# Design review: a minibinder against a Methanosarcina DUF3168 domain-containing protein

Target sequence: MTIIDEAVRTILMNDATVTGFVGTRIFPKKLPLTCTFPAISIHKPSNPYNQISRSPRFQISCWTEDYLQVQQLSKAVEAALEGFSGIVSGIEIIRIIPLDAPDQDEDLPGVYHIPYDFRVIFRR

Starting binder, 77 residues: SDEKRIRSALKIARYFLANASSPEDKPLYEKGIKILERGWKIIQGYLKNPPKSMADAEKLTGALKQIKRELEAVDAQ

Predicted starting complex, target first:
């Protein structure tokens, strides 16, 4: 049985635009402190109900060293996920729905970060 | 640069400390922050007193490599 986190990762890994930015640097649950960029982290925001739900809220975070690139990566993630349905990793995904269009984080130097939330409705 | 890398890692560690899915991950990010703060002090010390010899430059490089290895150990958990 494959966890829903791995299914979401697989959708992103199968998208050529997303992988053109991040390669294989799509990390479920947490991001390594030695991470190189660009990279994506996938996690469920802290909420006990979210952990057992069949329509969990996922946060897909884009991390880059370039301001324009974080915008481009976030849009590529949205394009890969929005409206998705199909069987992935043995899980039937009914639909993925974007929840937030976040205001851009303009924190200066180091790494730019856009968290983007999605609801993933699945069966099994 | 090493300064930029430490600043980026601190942003990551602080974000996931505040937003961790599991309480079991919080101590890992707390440990990471302590290691990163030590690395930051090393860099700030060398910015105030730049190395004046090849031996001093190699000592700085070694100290920063140790910081990176400690962070890699945290990431492996």
């Amino acid at each position: 049985m494959t966890i829903i986190d791995e299914a979401v990762r697989t959708i992103l890994m199968n998208d050529a635009t997303v992988t053109g930015f991040v390669g294989t640097r799509i990390f479920p649950k947490k991001l390594p402190l030695t991470c190189t960029f660009p990279a994506i982290s996938i996690h469920k925001p802290s909420n006990p109900y979210n952990q057992i739900s069949r329509s969990p809220r996922f946060q897909i975070s884009c991390w880059t060293e370039d301001y324009l690139q974080v915008q481009q990566l976030s849009k590529a993630v949205e394009a890969a996920l929005e409206g998705f349905s199909g069987i992935v990793s043995g899980i039937e995904i009914i639909r993925i729905i974007p929840l937030d269009a976040p205001d851009q984080d303009e924190d200066l130097p180091g790494v730019y970060h856009i968290p983007y939330d999605f609801r993933v409705i699945f069966r099994r | 640069s090493d300064e930029k890398r430490i600043r980026s890692a601190l942003k990551i560690a602080r974000y996931f400390l505040a937003n961790a899915s599991s309480p079991e991950d919080k101590p890992l990010y707390e440990k990471g922050i302590k290691i990163l703060e030590r690395g930051w002090k090393i860099i700030q010390g060398y910015l105030k007193n730049p190395p004046k010899s090849m031996a001093d430059a190699e000592k700085l490089t070694g100290a920063l490599k140790q910081i990176k290895r400690e962070l890699e150990a945290v990431d492996a958990q």

The site on the target combines two strand residues, Trp63 and His113, with the surrounding loops. One loop, from Lys30 to Phe37, offers hydrophobic side chains and backbone groups available for hydrogen bonding. Glu65 and Asp105 add negative charge.

The starting binder engages mainly through helix 1, where Ile12, Tyr15 and Phe16 all touch target Trp63. Tyr29 on helix 2 and Asp75 on helix 3 both reach target Leu33. Every structure and outcome here is computed, and none is measured in an experiment.

## 1. Lys4 and Ala9

The first mutant, with tyrosine in place of Lys4 and glycine in place of Ala9, boosts predicted affinity over the starting design. Lys4 rests against target Glu65 and Gly110, whereas the tyrosine lies against target Thr36 and Glu65 and hydrogen-bonds to Glu65 and the Phe37 backbone. Position 9 only grazes the target in either form.

The pose shifts, and binder Lys11 moves its salt bridge from target Asp105 to Glu65. Neither mutation can be credited alone, and both carry forward in what is now the current lead.

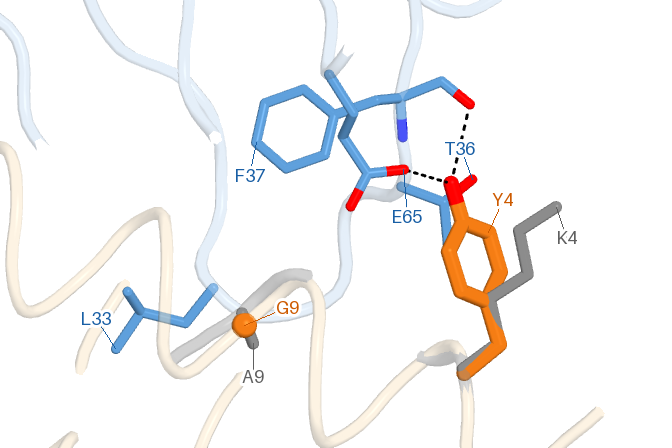
Tyrosine in place of Lys4 and glycine in place of Ala9, with old side chains gray, new ones orange, and target Leu33, Thr36, Phe37 and Glu65 blue. The close-ups each come from a single predicted structure, whose polar contacts are dashed; the text goes by what most predictions agree on, which may be fewer bonds.

## 2. Ser8 and Ile12

With alanine in place of Ser8 and leucine in place of Ile12, predicted affinity decreases sharply. Position 8 trades target Thr36 and Phe37 for Val111, while position 12 keeps target Leu31 but trades Cys35 and Phe37 for Leu33 and Trp63. The binder shifts, and its Tyr4 loses the backbone hydrogen bond. Though conservative, the pair appears to spoil the fit around target Phe37.

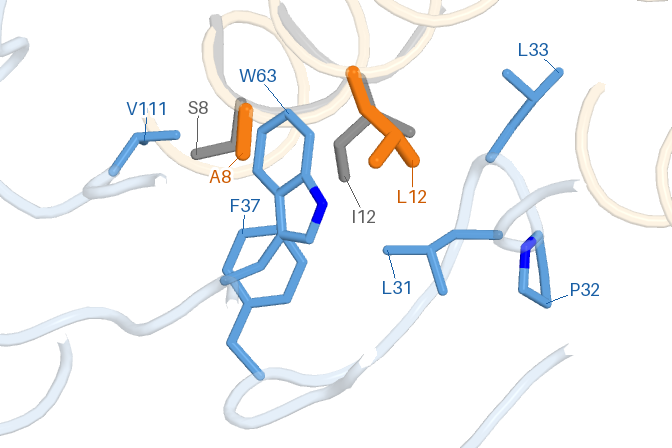
Alanine in place of Ser8 and leucine in place of Ile12, with target Leu31, Leu33, Phe37, Trp63 and Val111.

## 3. Arg14

For the mutant with isoleucine in place of Arg14, modelled affinity declines. The arginine only brushes target Leu108, and the isoleucine finds no stable partner. Nearby, binder Lys11 loses target Phe37, and binder Tyr15 loses target Leu108 and Val111, so the cost may be indirect.

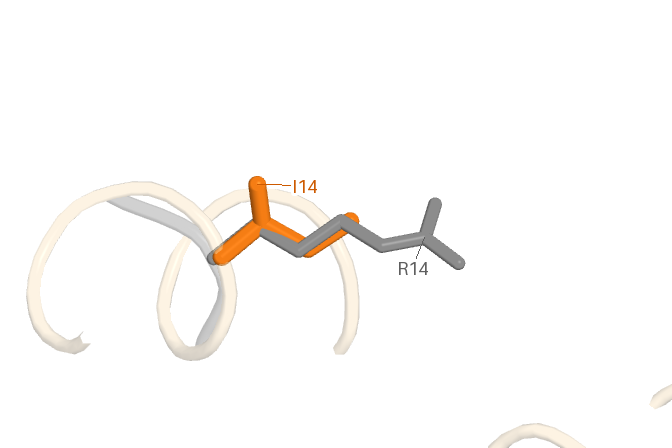
Isoleucine in place of Arg14, with no target residue near enough to draw.

## 4. Glu72

Tyrosine in place of Glu72 is a probable wash for predicted binding. The ring settles against target Thr34, which the glutamate scarcely reaches, and binder Asp75 gains a hydrogen bond to that threonine's backbone. The extra contact brings no clear benefit, and the mutation is not kept.

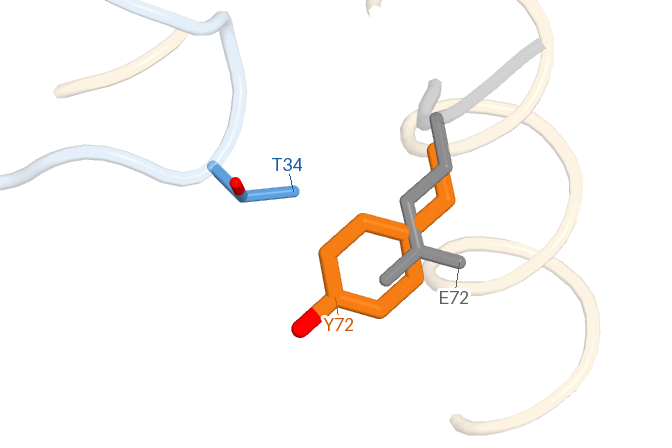
Tyrosine in place of Glu72, beside target Thr34.

## 5. Gly9 and Leu71

Aspartate in place of Gly9, together with methionine in place of Leu71, is predicted to strongly disfavor complex formation. In the current lead, Gly9 lies near target Leu33 and Cys35, and binder Leu71 rests on target Leu33 and Thr34. The mutant cannot be placed reliably, so its contacts are unknown. A charge beside this hydrophobic loop could be costly, but either mutation may be responsible.

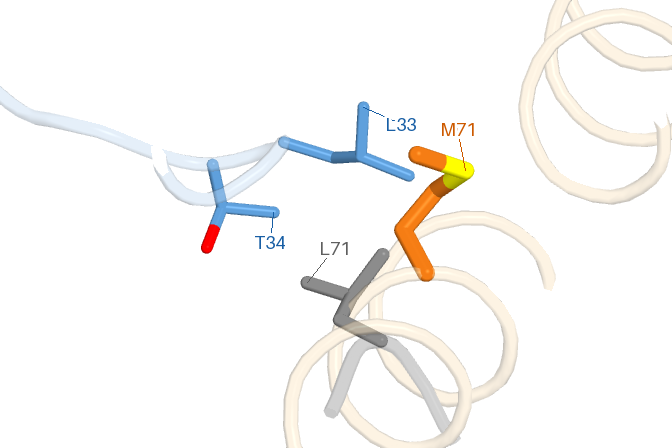
Methionine in place of Leu71, with target Leu33 and Thr34.

## 6. Arg5

The mutant with asparagine in place of Arg5 is expected to bind about as well as the current lead. Arginine leans on target Thr36, while the shorter asparagine only skims it, suggesting that this contact contributes little. Arg5 stays.

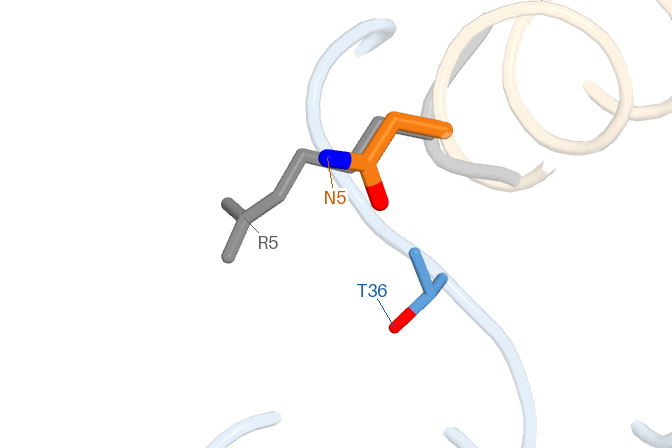
Asparagine in place of Arg5, beside target Thr36.

## 7. Ile12

Arginine in place of Ile12 severely compromises predicted affinity. Isoleucine fits against target Leu31, Cys35 and Phe37. Arginine contacts target Leu33, Phe37 and Trp63 and hydrogen-bonds to the Pro32 and Cys35 backbones, but the pose shifts and binder Tyr4 and Ser8 leave target Thr36. The new bonds apparently cannot pay for putting a long, charged side chain into a hydrophobic patch.

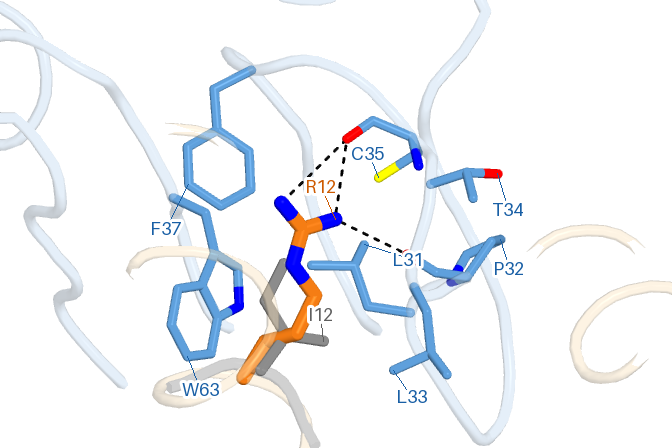
Arginine in place of Ile12, with target Leu31 through Cys35, Phe37 and Trp63.

## 8. Phe16

As a result of tyrosine in place of Phe16, predicted affinity increases. The ring keeps target Leu31 and Trp63, adds Lys30, and gains a hydrogen bond to the Leu31 backbone. The added hydroxyl probably helps by satisfying a backbone group without sacrificing aromatic packing.

Binder Ile12 and Ala13 also gain contact with target Leu33 as binder Val74 loses it, and binder Tyr15 now lies against target His113. This mutant becomes the current lead.

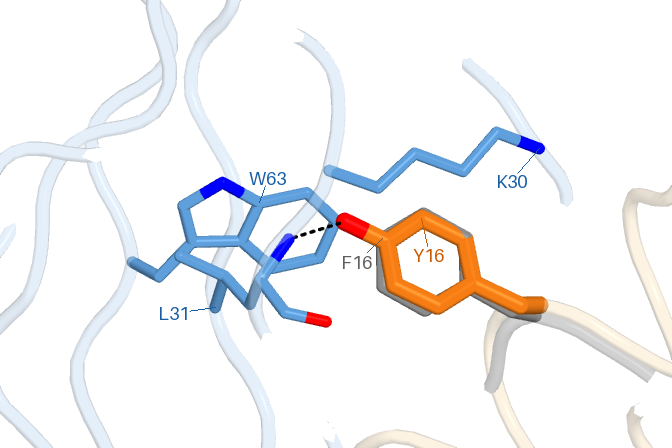
Tyrosine in place of Phe16, with target Lys30, Leu31 and Trp63.

## 9. Tyr4 and Tyr15

For the mutant with glutamate in place of Tyr4 and arginine in place of Tyr15, computed affinity declines steeply. Position 4 keeps only target Thr36 and loses both hydrogen bonds. Arg15 retains target Trp63 and a hydrogen bond to His113, and forms salt bridges with Asp105 and Asp107, but gives up the ring's packing against Asp105, Leu108, Val111 and His113. Charge pairing may be a poor substitute for that coverage, though this mutant alone cannot separate the two mutations.

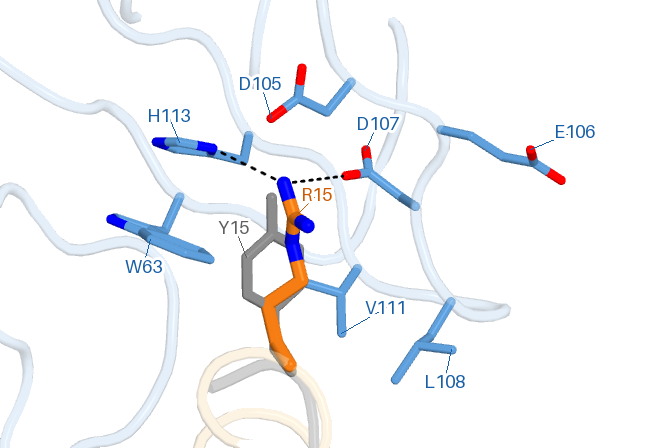
Arginine in place of Tyr15, with target Trp63, Asp105, Asp107, Leu108, Val111 and His113.

## 10. Gly9

Histidine in place of Gly9 is a large impairment to predicted binding. Where glycine hardly meets the target, histidine presses on target Leu33 and Phe37 and hydrogen-bonds to the Cys35 backbone. The binder moves, and its Tyr4 loses both hydrogen bonds. Glycine's value may be that it leaves room for the helix to approach the loop closely.

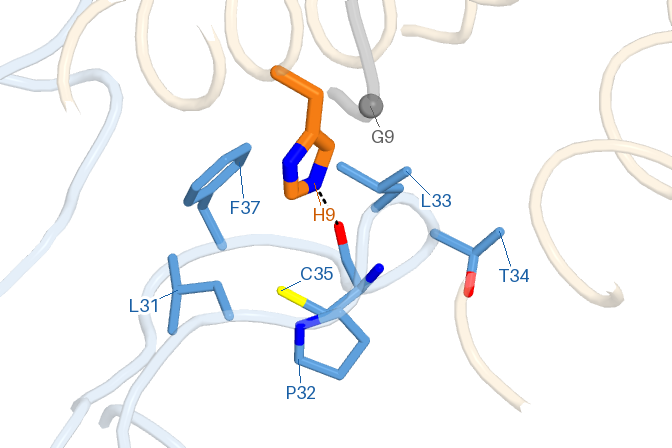
Histidine in place of Gly9, with target Leu31 through Cys35 and Phe37.

## 11. Tyr4 and Gly9

Glutamate in place of Tyr4, with valine in place of Gly9, is expected to heavily disfavor complex formation. Glu4 loses the tyrosine's hydrogen bonds and merely grazes target Glu65. Val9 gains packing against target Leu33 and Phe37, while binder Lys11 loses target Phe37 and its salt bridge to Glu65. Crowding at position 9 is again plausible, although valine is not tested alone.

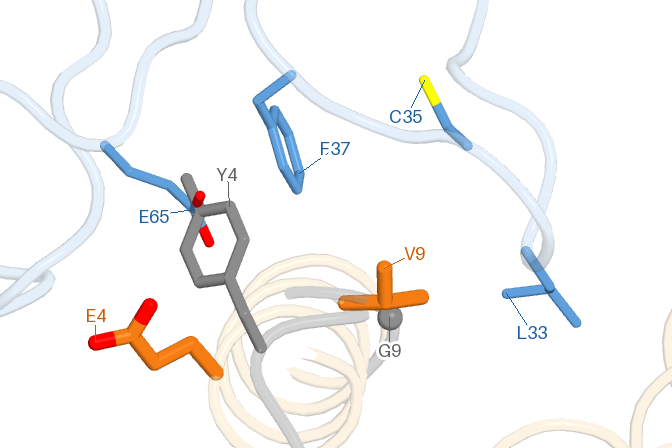
Glutamate in place of Tyr4 and valine in place of Gly9, with target Leu33, Cys35, Phe37 and Glu65.

## 12. Leu36

The mutant with tyrosine in place of Leu36 is predicted to bind far more weakly than the current lead. This helix 2 leucine makes only glancing contact with target Leu33, and the mutant has no dependable pose, so contacts do not explain the loss. The larger ring might disturb how the binder's helices fit together.

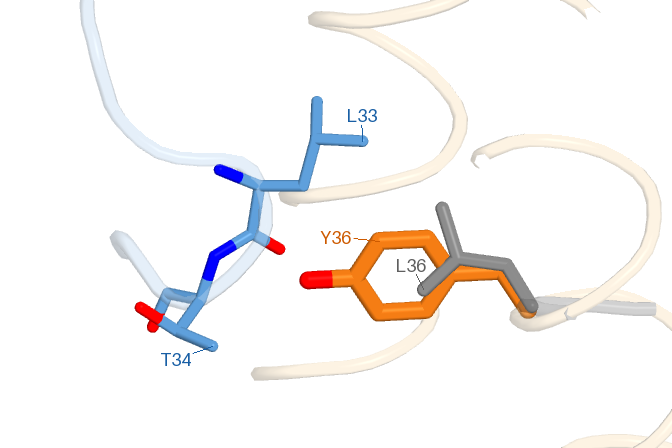
Tyrosine in place of Leu36, overlaid on the current lead's pose, with target Leu33 and Thr34.

## 13. Tyr15

Glutamine in place of Tyr15 greatly compromises modelled affinity. Tyrosine spans target Trp63, Asp105, Leu108, Val111 and His113, hydrogen-bonding to Asp105 and His113. Glutamine keeps only Trp63, and binder Asn19 also loses its hydrogen bond to the backbone of target Glu106. This surface seems to need the broad ring and polar tip that tyrosine combines.

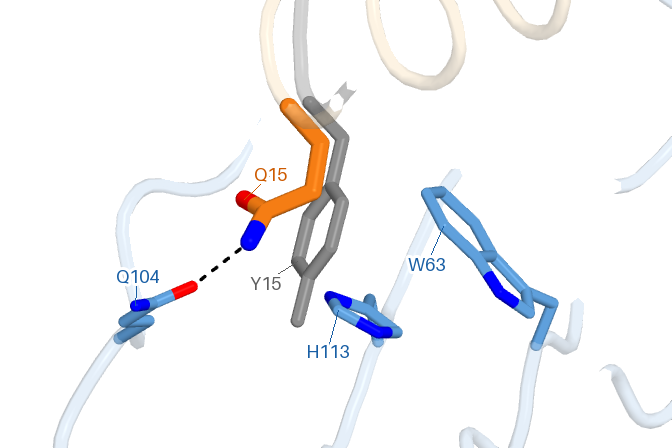
Glutamine in place of Tyr15, with target Trp63, Gln104 and His113.

## 14. Tyr4

With phenylalanine in place of Tyr4, computed affinity decreases sharply. Both hydrogen bonds disappear, and the ring only brushes target Phe37 and Glu65. Farther along the helix, binder Tyr15 and Asn19 lose packing against target Asp105. Without its hydroxyl, the ring may be poorly suited to this partly polar spot.

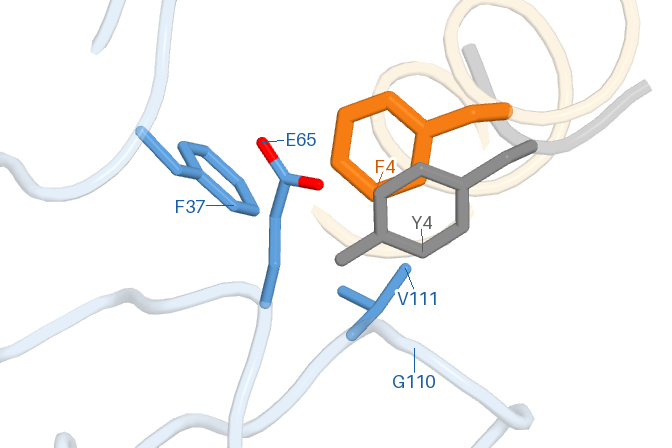
Phenylalanine in place of Tyr4, with target Phe37, Glu65, Gly110 and Val111.

## 15. Ser8 and Arg14

For the mutant with arginine in place of Ser8 and alanine in place of Arg14, predicted affinity falls a long way. Serine sits against target Thr36 and Phe37, whereas arginine contacts Phe37 and Val111 and hydrogen-bonds to the Cys35 backbone. Position 14 loses its faint touch on target Leu108. The pose shifts, taking binder Tyr4 and Arg5 off target Thr36. Bulk at position 8 may be the cause, but replacing Arg14 is also costly in mutant 3.

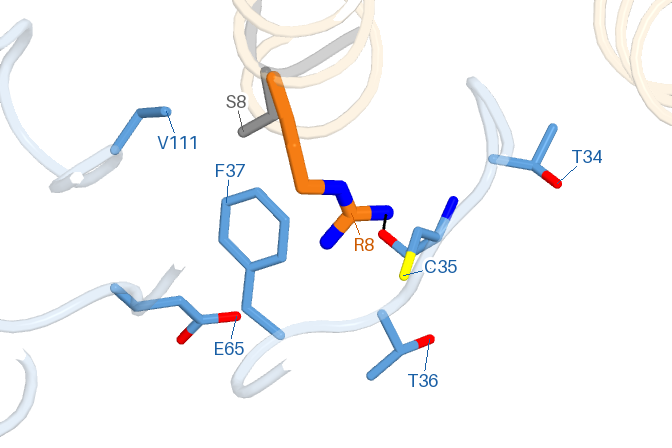
Arginine in place of Ser8, with target Thr34 through Phe37, Glu65 and Val111.

## 16. Leu71 and Asp75

Phenylalanine in place of Leu71 and leucine in place of Asp75 amount to a major impairment in predicted binding. The original pair covers target Pro32, Leu33 and Thr34, with the aspartate hydrogen-bonded to the Leu33 backbone. No trustworthy pose emerges for the mutant. Added bulk or the loss of the polar group could each contribute.

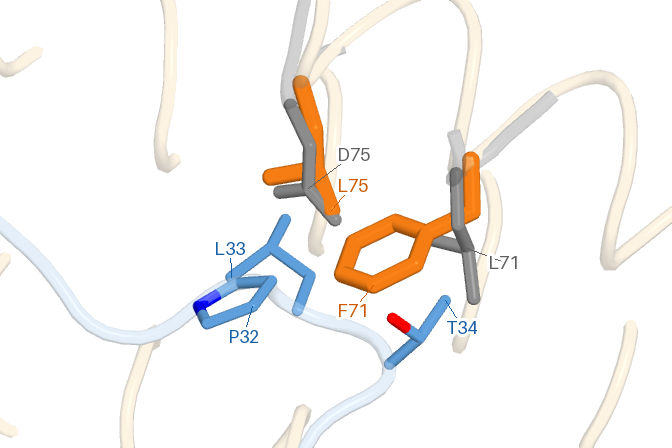
Phenylalanine in place of Leu71 and leucine in place of Asp75, overlaid on the current lead's pose, with target Pro32, Leu33 and Thr34.

## 17. Asp25

Glutamate in place of Asp25 is predicted to leave complex formation essentially unaffected. Both acids form a salt bridge with target Lys30, whose flexible side chain presumably accommodates the extra length. Asp25 stays.

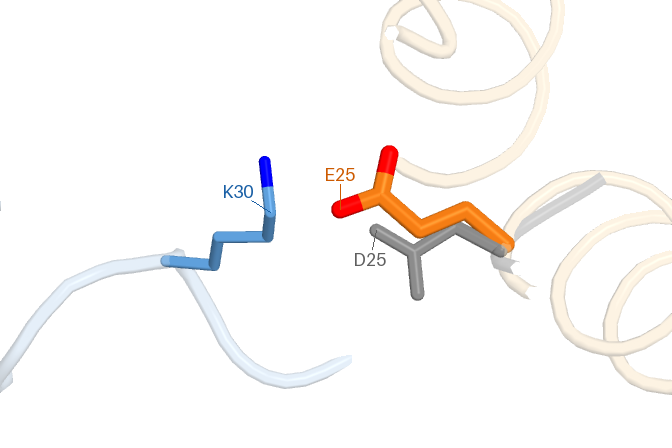
Glutamate in place of Asp25, beside target Lys30.

## 18. Tyr4

With glutamate in place of Tyr4 as its only mutation, this mutant is expected to bind about the same as the current lead. Glu4 keeps target Thr36 but loses Glu65 and both hydrogen bonds, while binder Tyr29 gains a hydrogen bond to target Lys30. The mutation is not kept.

Tyr4's hydrogen bonds therefore look dispensable, and the losses in mutants 9 and 11 point toward Arg15 and Val9. The contacts do not fully explain why glutamate is tolerated when phenylalanine is not, though polarity and contact with target Thr36 may matter.

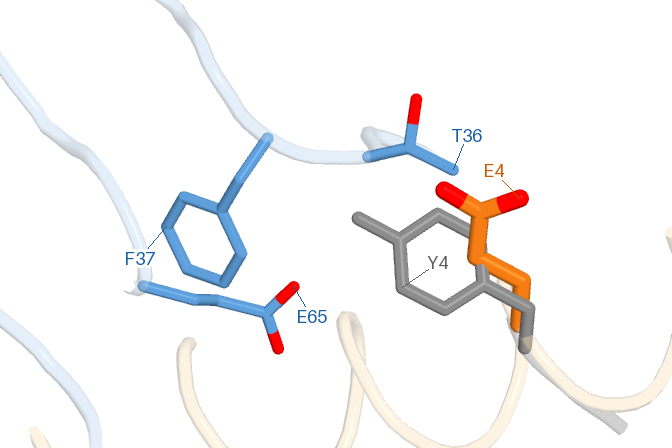
Glutamate in place of Tyr4, with target Thr36, Phe37 and Glu65.

## The final design

Mutant 8 is the best design overall, with better predicted binding than the start. It carries tyrosine in place of Lys4, glycine in place of Ala9 and tyrosine in place of Phe16.

Final sequence: SDEYRIRSGLKIARYYLANASSPEDKPLYEKGIKILERGWKIIQGYLKNPPKSMADAEKLTGALKQIKRELEAVDAQ

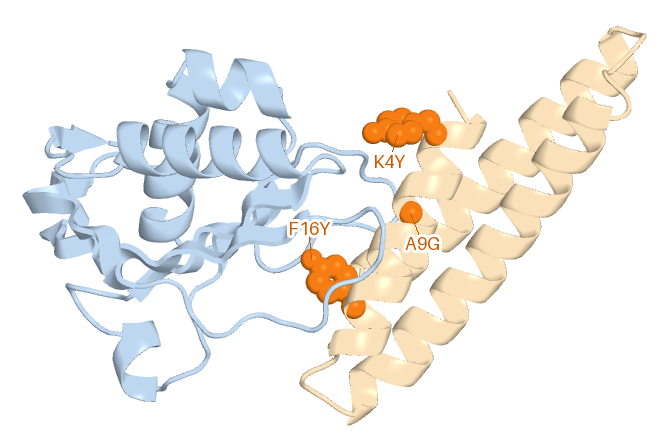
The final complex, with the target pale blue, the binder pale orange, and the side chains that differ from the start as orange spheres.

## What this target wants from a binder

The predictions favor an interface carried by helix 1, with tyrosines that both pack and hydrogen-bond. Binder Tyr15 covers the target surface around Trp63, Asp105 and His113, and binder Tyr16 reaches the backbone of target Leu31. Position 4 accepts tyrosine or glutamate, but not phenylalanine.

Facing the target's Leu31 to Phe37 loop, the favored binder residues are a small serine at 8, glycine at 9 and a hydrophobic isoleucine at 12. Binder Lys11 pairs with target Glu65, and binder Arg14 is worth keeping despite its slight contact. On the supporting helices, the predictions favor an acid at 25 and retaining Leu36 and the Leu71 and Asp75 pair. Positions 5 and 72 tolerate the replacements tried.

The predictions argue against larger side chains at 9, and possibly at 8, against arginine at 12, and against removing the ring at 15. New hydrogen bonds to the target loop accompany weaker predicted binding when they displace helix 1, so the favored additions are those that preserve its fit.